Researcher: A methionine lies amid the hydrophobic side chains of this site on the phage gp6-like head-tail connector protein from Clostridium perfringens.

The target sequence is: MKSNLDSVKDYLRIEDNDEDIQILSLIQASKLYLKNAGVPEREDDELYNLVIKMLVSSMYENKSSGNPSFCLSLQSLITQLSCSGGSKDENKP

The starting minibinder is: NNAGASGAESERERAFNKALWNTMKRILRLLIEIAEERGIDSSPLRKLLKKLEEADENGEWEKLFPKKFREHMRVLEEFQKALKAQ

Modelled complex:
């Protein structure tokens, strides 16, 4: 199982360690954001991990501009994560 | 102009930027400790942290976010170079 750092670096095609501290800070911010949005950490959930990578990519690729941006597909995935958590095991009669 | 759709996106982006803002302060505090343990000049880290805290007190974090996010990434880049030089 890859660490979050290794997984994000693969997603961004980063091979060196020169920005590990920066990337770790972006991962932590993404996790905090999702937690505040009602999506708790789900380390084994592929959609959760994809959303983390996409959030970090948005910040990393826009670090010079200072304006992270969210695309429509990212918003849709976050909504999907929220709905999955909201439809937890139903209590059948 | 998709004002209706971007309204929900703007609110989420603001919430995300707030989470990032709070994380930036936490990371700076950790790096200050590391810098002082390693004998690395912590002044750039402390200076930025103070600016972030002052922006919070003045209610200006959102206005300053693009500039402070750029400063945060730059300060971390310089710290990473200083660690490598050790």
């Amino acid at each position: 199982m890859k660490s979050n750092l290794d997984s994000v670096k693969d997603y961004l095609r980063i091979e060196d360690n020169d920005e590990d501290i920066q990337i770790l800070s972006l991962i932590q911010a993404s996790k905090l954001y999702l937690k505040n949005a009602g999506v708790p950490e789900r380390e084994d959930d592929e959609l959760y991990n994809l959303v983390i990578k996409m959030l970090v990519s948005s910040m990393y690729e826009n670090k010079s501009s200072g304006n992270p941006s969210f695309c429509l597909s990212l918003q849709s995935l976050i909504t999907q994560l929220s709905c999955s958590g909201g439809s937890k095991d139903e209590n059948k009669p | 102009n998709n004002a209706g759709a971007s309204g929900a996106e703007s609110e989420r982006e603001r919430a995300f930027n707030k989470a990032l803002w709070n994380t930036m302060k936490r990371i700076l505090r950790l790096l200050i400790e590391i810098a002082e343990e390693r004998g690395i000049d912590s002044s750039p880290l402390r200076k930025l942290l103070k600016k972030l805290e002052e922006a919070d007190e003045n209610g200006e974090w959102e206005k300053l976010f693009p500039k402070k996010f750029r400063e945060h990434m730059r300060v971390l880049e310089e710290f990473q170079k200083a660690l490598k030089a050790q």

Modeller: The binder meets the site with its first and third helices. All structures and binding effects here are computed estimates that experiments would have to confirm.

Researcher: Binder Phe65, in helix 3, grazes target Gly66 and Pro68. Is F65T an improvement or a regression?

Modeller: A predicted regression, with no reliable bound arrangement. The ring may cover this target loop or support the binder's fold better than threonine can.

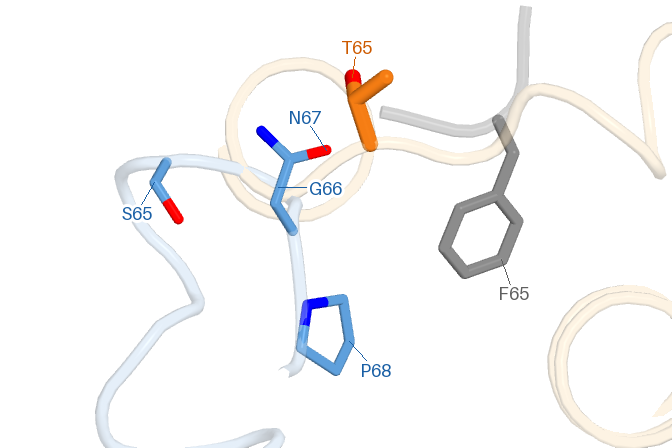
F65T near target Gly66 and Pro68, with the old side chain gray, the new one orange and target residues blue. These views use one predicted model apiece and draw its polar contacts as dashes; the description keeps to bonds found in a majority of the models.

Researcher: Binder Arg70 rests against target Ser64. Does R70P favour or disfavour binding?

Modeller: It disfavours predicted binding. The new contacts are uncertain, but proline lacks a backbone hydrogen-bond donor and probably distorts helix 3.

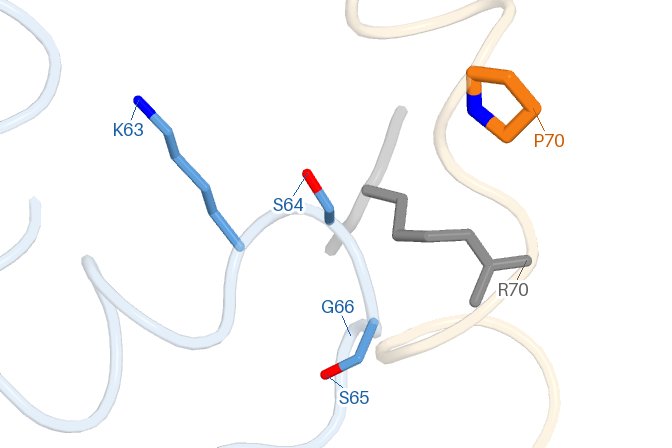
R70P beside target Lys63, Ser64 and Ser65.

Researcher: In helix 1, binder Leu20 touches target Ala29 and that methionine, Met59. Tell me if L20G compromises binding.

Modeller: Yes, modelled binding suffers, and the mutant has no dependable placement. Glycine removes the hydrophobic side chain and may loosen the helix.

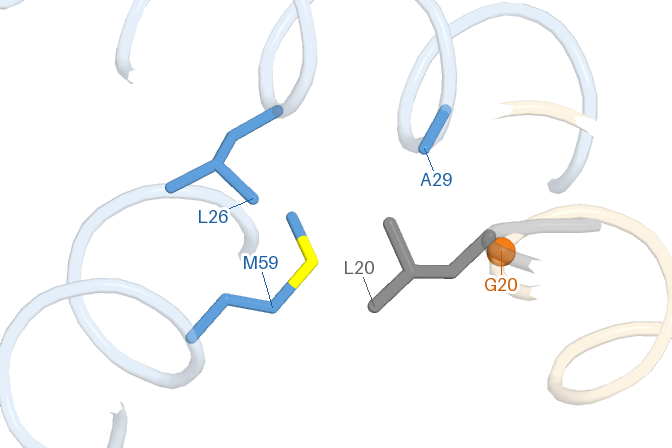
L20G facing target Leu26, Ala29 and Met59.

Researcher: Binder Phe69, in helix 3, nestles among target Leu26, Met59, Lys63 and Gly66. Does F69S bind better?

Modeller: No, it is predicted to bind worse, without a clear docking position. Small, polar serine probably leaves that largely greasy surface uncovered.

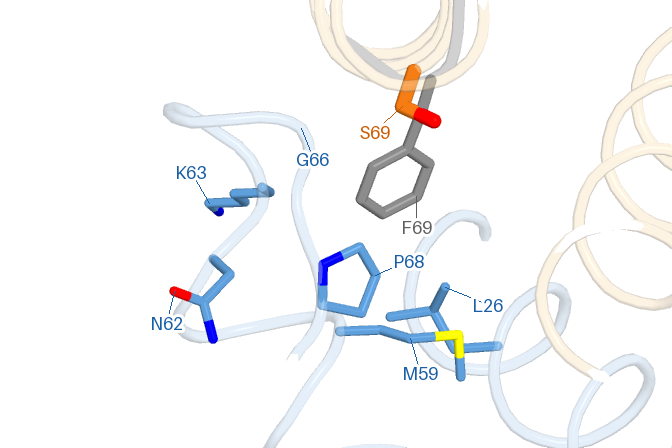
F69S among target Leu26, Met59, Lys63 and Gly66.

Researcher: Binder Ala19 lies against target Leu32 and Tyr33. Does A19V weaken the interaction?

Modeller: Yes, the computed interaction weakens, and its geometry becomes uncertain. Helix 1 may sit too close here to accommodate a branched side chain.

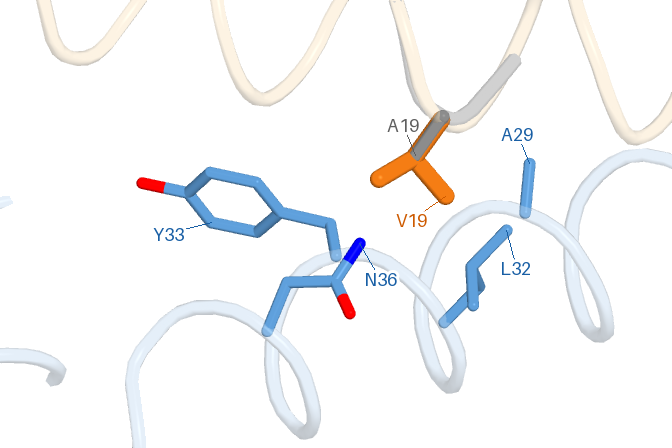
A19V opposite target Leu32 and Tyr33.

Researcher: Further along, binder Ile27 touches target Ser25. Does I27L push affinity up or down?

Modeller: Down, in the prediction, with no trustworthy contacts to explain it. Both residues are hydrophobic, so isoleucine's shape may matter.

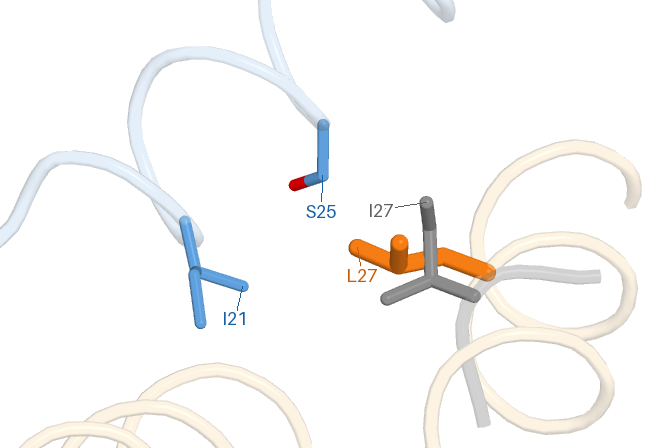
I27L near target Ile21 and Ser25.

Researcher: Back at binder Leu20, against target Ala29 and Met59, is L20R an improvement or a regression?

Modeller: A computed regression. No convincing complex emerges, plausibly because a long, charged side chain suits this nonpolar patch poorly.

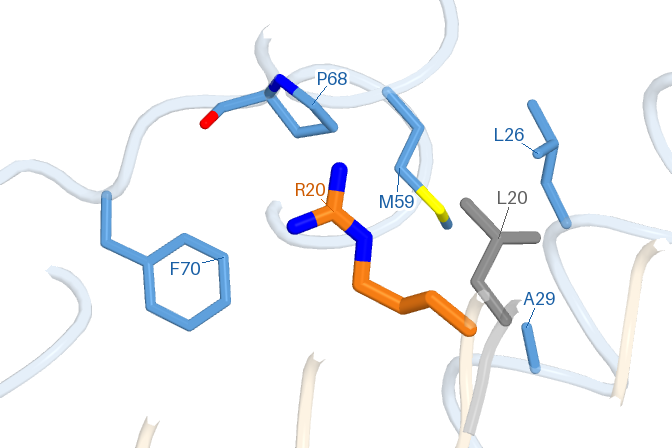
L20R near target Leu26, Ala29 and Met59.

Researcher: F69Q+L83I replaces the binder's ring over target Leu26 and Met59, plus a leucine brushing target Ile21. Does that favour binding?

Modeller: It is expected to disfavour binding, and the docking is unresolved. Losing the ring is a likely cause, given F69S, but these swaps aren't separated. The start remains the working design.

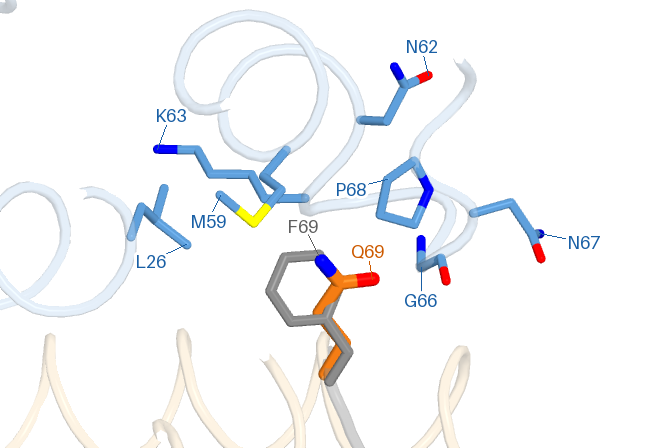
F69Q among target Leu26, Met59 and Lys63.

Researcher: Binder Glu13, in helix 1, touches target Phe70 and hydrogen-bonds to its backbone. Does E13Q compromise binding?

Modeller: It doesn't; it greatly strengthens predicted binding and joins the working design. Gln13 bonds to the backbone of target Pro68 instead. Its neutral amide can donate a hydrogen bond to a carbonyl, which probably suits this loop better than a carboxylate. Elsewhere, binder Met73 gains target Leu26, while binder Ala15 and Phe16 lose target Tyr33 and Ser30, respectively.

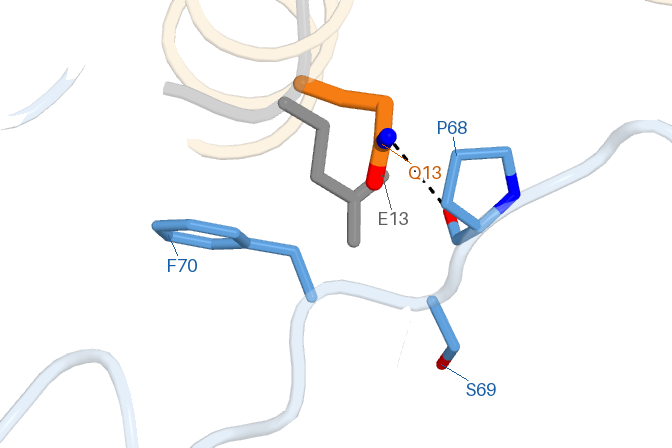
E13Q beside target Pro68, Ser69 and Phe70.

Researcher: Binder Leu20 meets target Ala29 and Met59, and binder Met73 meets target Gln22, Leu26 and Lys63. Does L20Y+M73Q bind better?

Modeller: No, far worse by prediction. Tyr20 touches target Leu26 and Ala29 but misses Met59, and Gln73 keeps only target Lys63. Binder Phe69 also loses target Leu26 and Pro68. Added bulk and polarity may both disturb the hydrophobic centre.

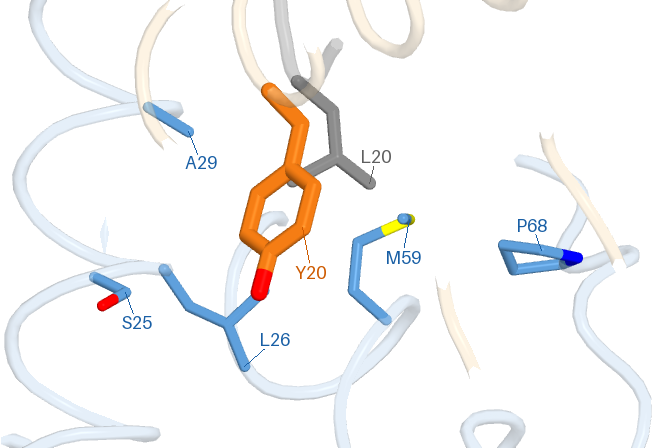
L20Y near target Leu26, Ala29 and Met59.

Researcher: In the working design, Phe69 contacts target Leu26, Met59, Lys63, Gly66 and Pro68. Does F69M weaken the interaction?

Modeller: Yes, sharply in the model, leaving no credible placement. Methionine is hydrophobic too, so the broad, rigid ring seems important.

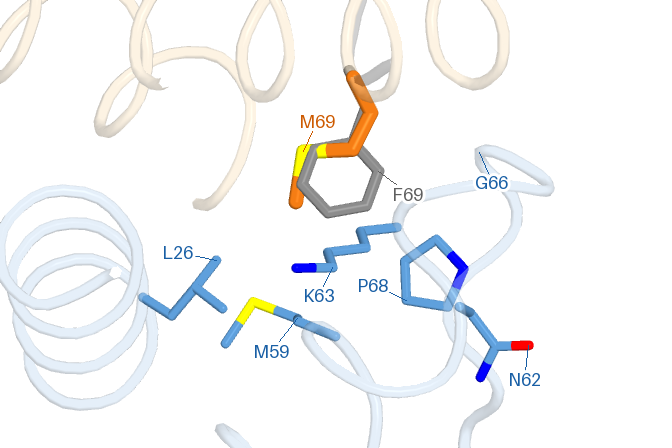
F69M among target Leu26, Met59, Lys63 and Pro68.

Researcher: Binder Ile27 still leans on target Ser25. Which way does I27S push affinity?

Modeller: Far down, as computed, although Ser27 hydrogen-bonds to target Ser25. That bond apparently cannot replace isoleucine's packing.

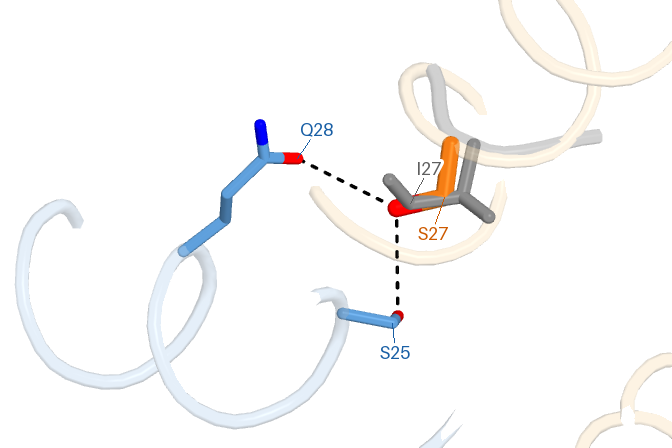
I27S beside target Ser25 and Gln28.

Researcher: Binder Ala19 faces target Leu32 and Tyr33, while binder Pro66 sits on target Gly66 and Asn67. Is A19E+P66Q an improvement or a regression?

Modeller: A large predicted regression, with no reliable structure for the complex. Glutamate may crowd the close approach, as valine might, but losing proline could also contribute.

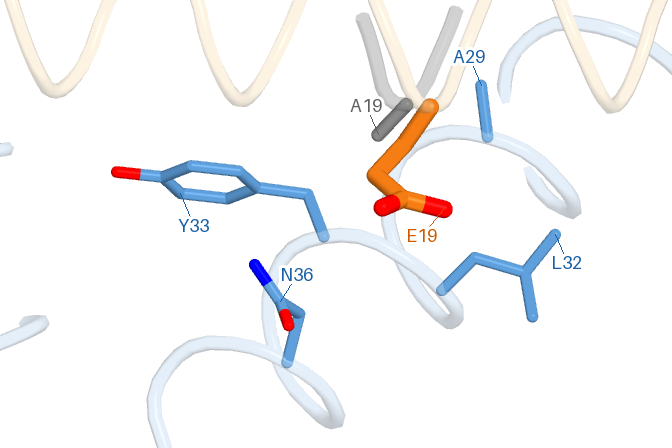
A19E opposite target Leu32, Tyr33 and Asn36.

Researcher: Binder Thr23, in helix 1, touches target Gln28 and Ala29; binder Glu77, in helix 3, skims target Gln22. Does T23N+E77K favour or disfavour binding?

Modeller: It favours modelled binding, and both swaps enter the working design. Asn23 keeps threonine's contacts and hydrogen-bonds to the backbone of target Ser25, while Lys77 forms a salt bridge with target Glu19. Binder Leu20 loses target Ala29. Either new polar contact could explain the gain.

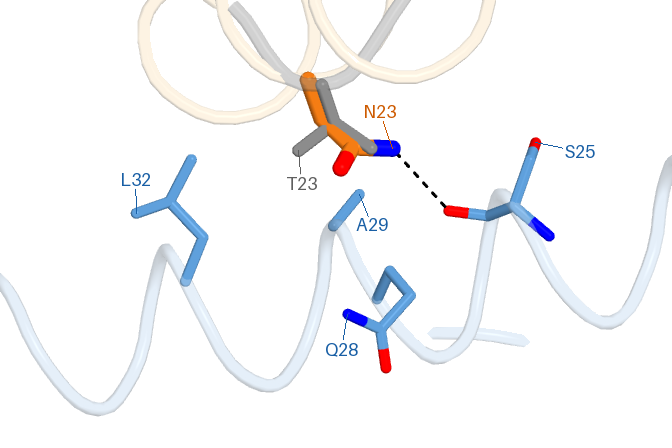
T23N beside target Ser25, Gln28 and Ala29.

Researcher: Binder Arg26 lies along target Leu32. Tell me if R26I compromises binding.

Modeller: No, predicted binding is about the same, and Arg26 stays. Ile26 makes no lasting target contact, and binder Lys77 loses its salt bridge, suggesting that neither interaction is essential.

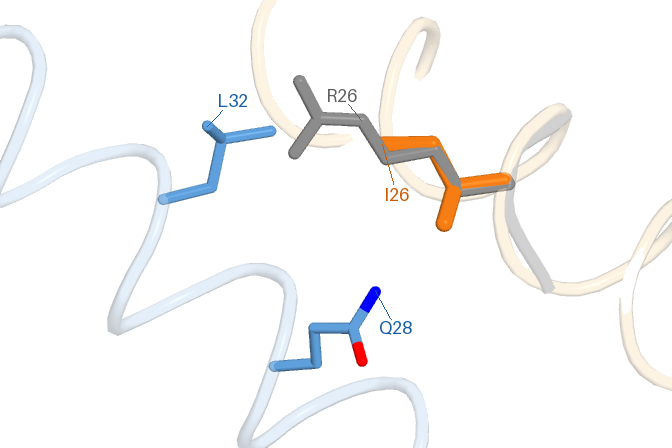
R26I near target Gln28 and Leu32.

Researcher: Binder Glu9 touches target Leu72. Binder Gln80 rests on target Ile21 and hydrogen-bonds to the backbone of target Asn17, Asp20 and Ile21. Does E9L+Q80T bind better?

Modeller: No, it is expected to bind much worse. Leu9 meets target Phe70, but Thr80 only brushes the target, and the Lys77 salt bridge disappears. A new hydrogen bond from binder Arg12 to target Thr79 doesn't compensate. Threonine is probably too short for glutamine's bonds, though neither swap is isolated.

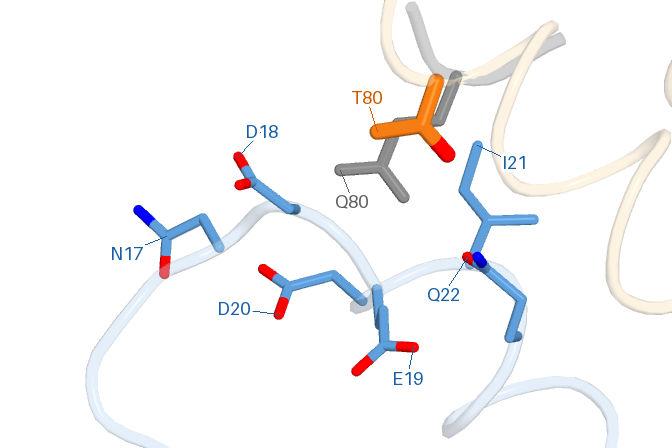
Q80T beside target Asn17, Asp20 and Ile21.

Researcher: Binder Leu20 now touches just target Met59. Does L20V push affinity up or down?

Modeller: Up, in the prediction, so the working design takes it. Val20 keeps that contact, while binder Leu31 loses target Ile21 and binder Phe69 loses target Pro68. The contacts don't explain the gain; a compact hydrophobic residue may simply fit more easily.

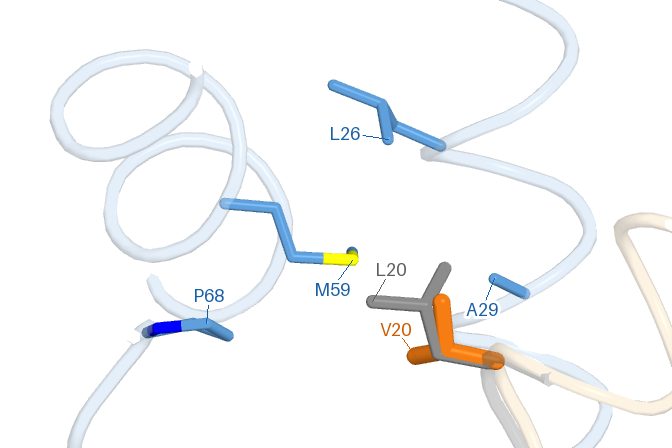
L20V facing target Leu26, Ala29 and Met59.

Researcher: Binder Leu83, near the end of helix 3, hardly reaches target Ile21. Does L83Y weaken the interaction?

Modeller: No, the computed interaction is essentially unaffected, and Leu83 stays. Tyr83 finds no steady partner on the target, consistent with a peripheral position.

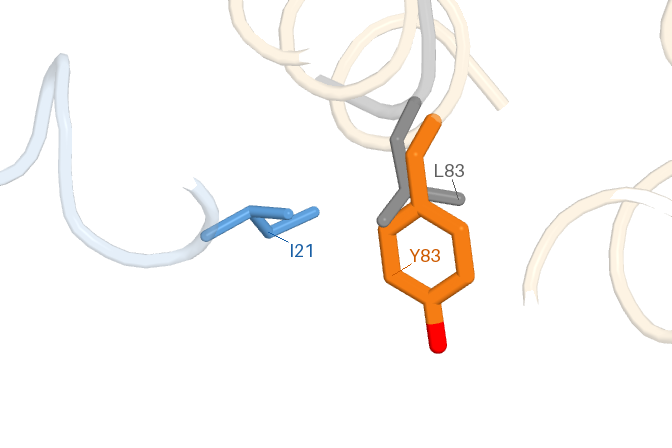
L83Y near target Ile21.

Researcher: Which design comes out best overall?

Modeller: The one carrying E13Q+L20V+T23N+E77K, predicted to bind far better than the start, with a confidently modelled interface.

Its sequence is: NNAGASGAESERQRAFNKAVWNNMKRILRLLIEIAEERGIDSSPLRKLLKKLEEADENGEWEKLFPKKFREHMRVLKEFQKALKAQ

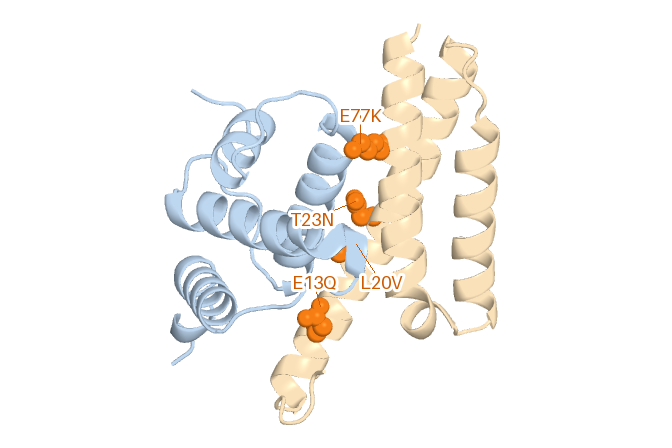
The final complex, with the target pale blue, the binder pale orange and side chains that differ from the start as orange spheres.

Researcher: What does this target want from a binder?

Modeller: The predictions favour a closely fitted hydrophobic centre around target Met59 and Leu26. The binder supplies an aromatic ring at Phe69 and a compact nonpolar residue at Val20, alongside Phe16 and Met73, whose individual contributions are untested. Small Ala19, branched Ile27 and aromatic Phe65 are preferred around that centre.

At the edges, they favour binder amides that reach the target's backbone: most clearly Gln13, with Asn23 and Gln80 supported only by paired swaps. Binder Lys77 and Lys84 complement target Glu19 and Asp18, though the Lys77 bridge looks dispensable. Binder positions 26 and 83 tolerate the swaps tried.

They argue against removing the ring at binder position 69, enlarging 19, placing glycine, arginine or probably tyrosine at 20, putting proline at 70, or trading the packing at 27 for a hydrogen bond.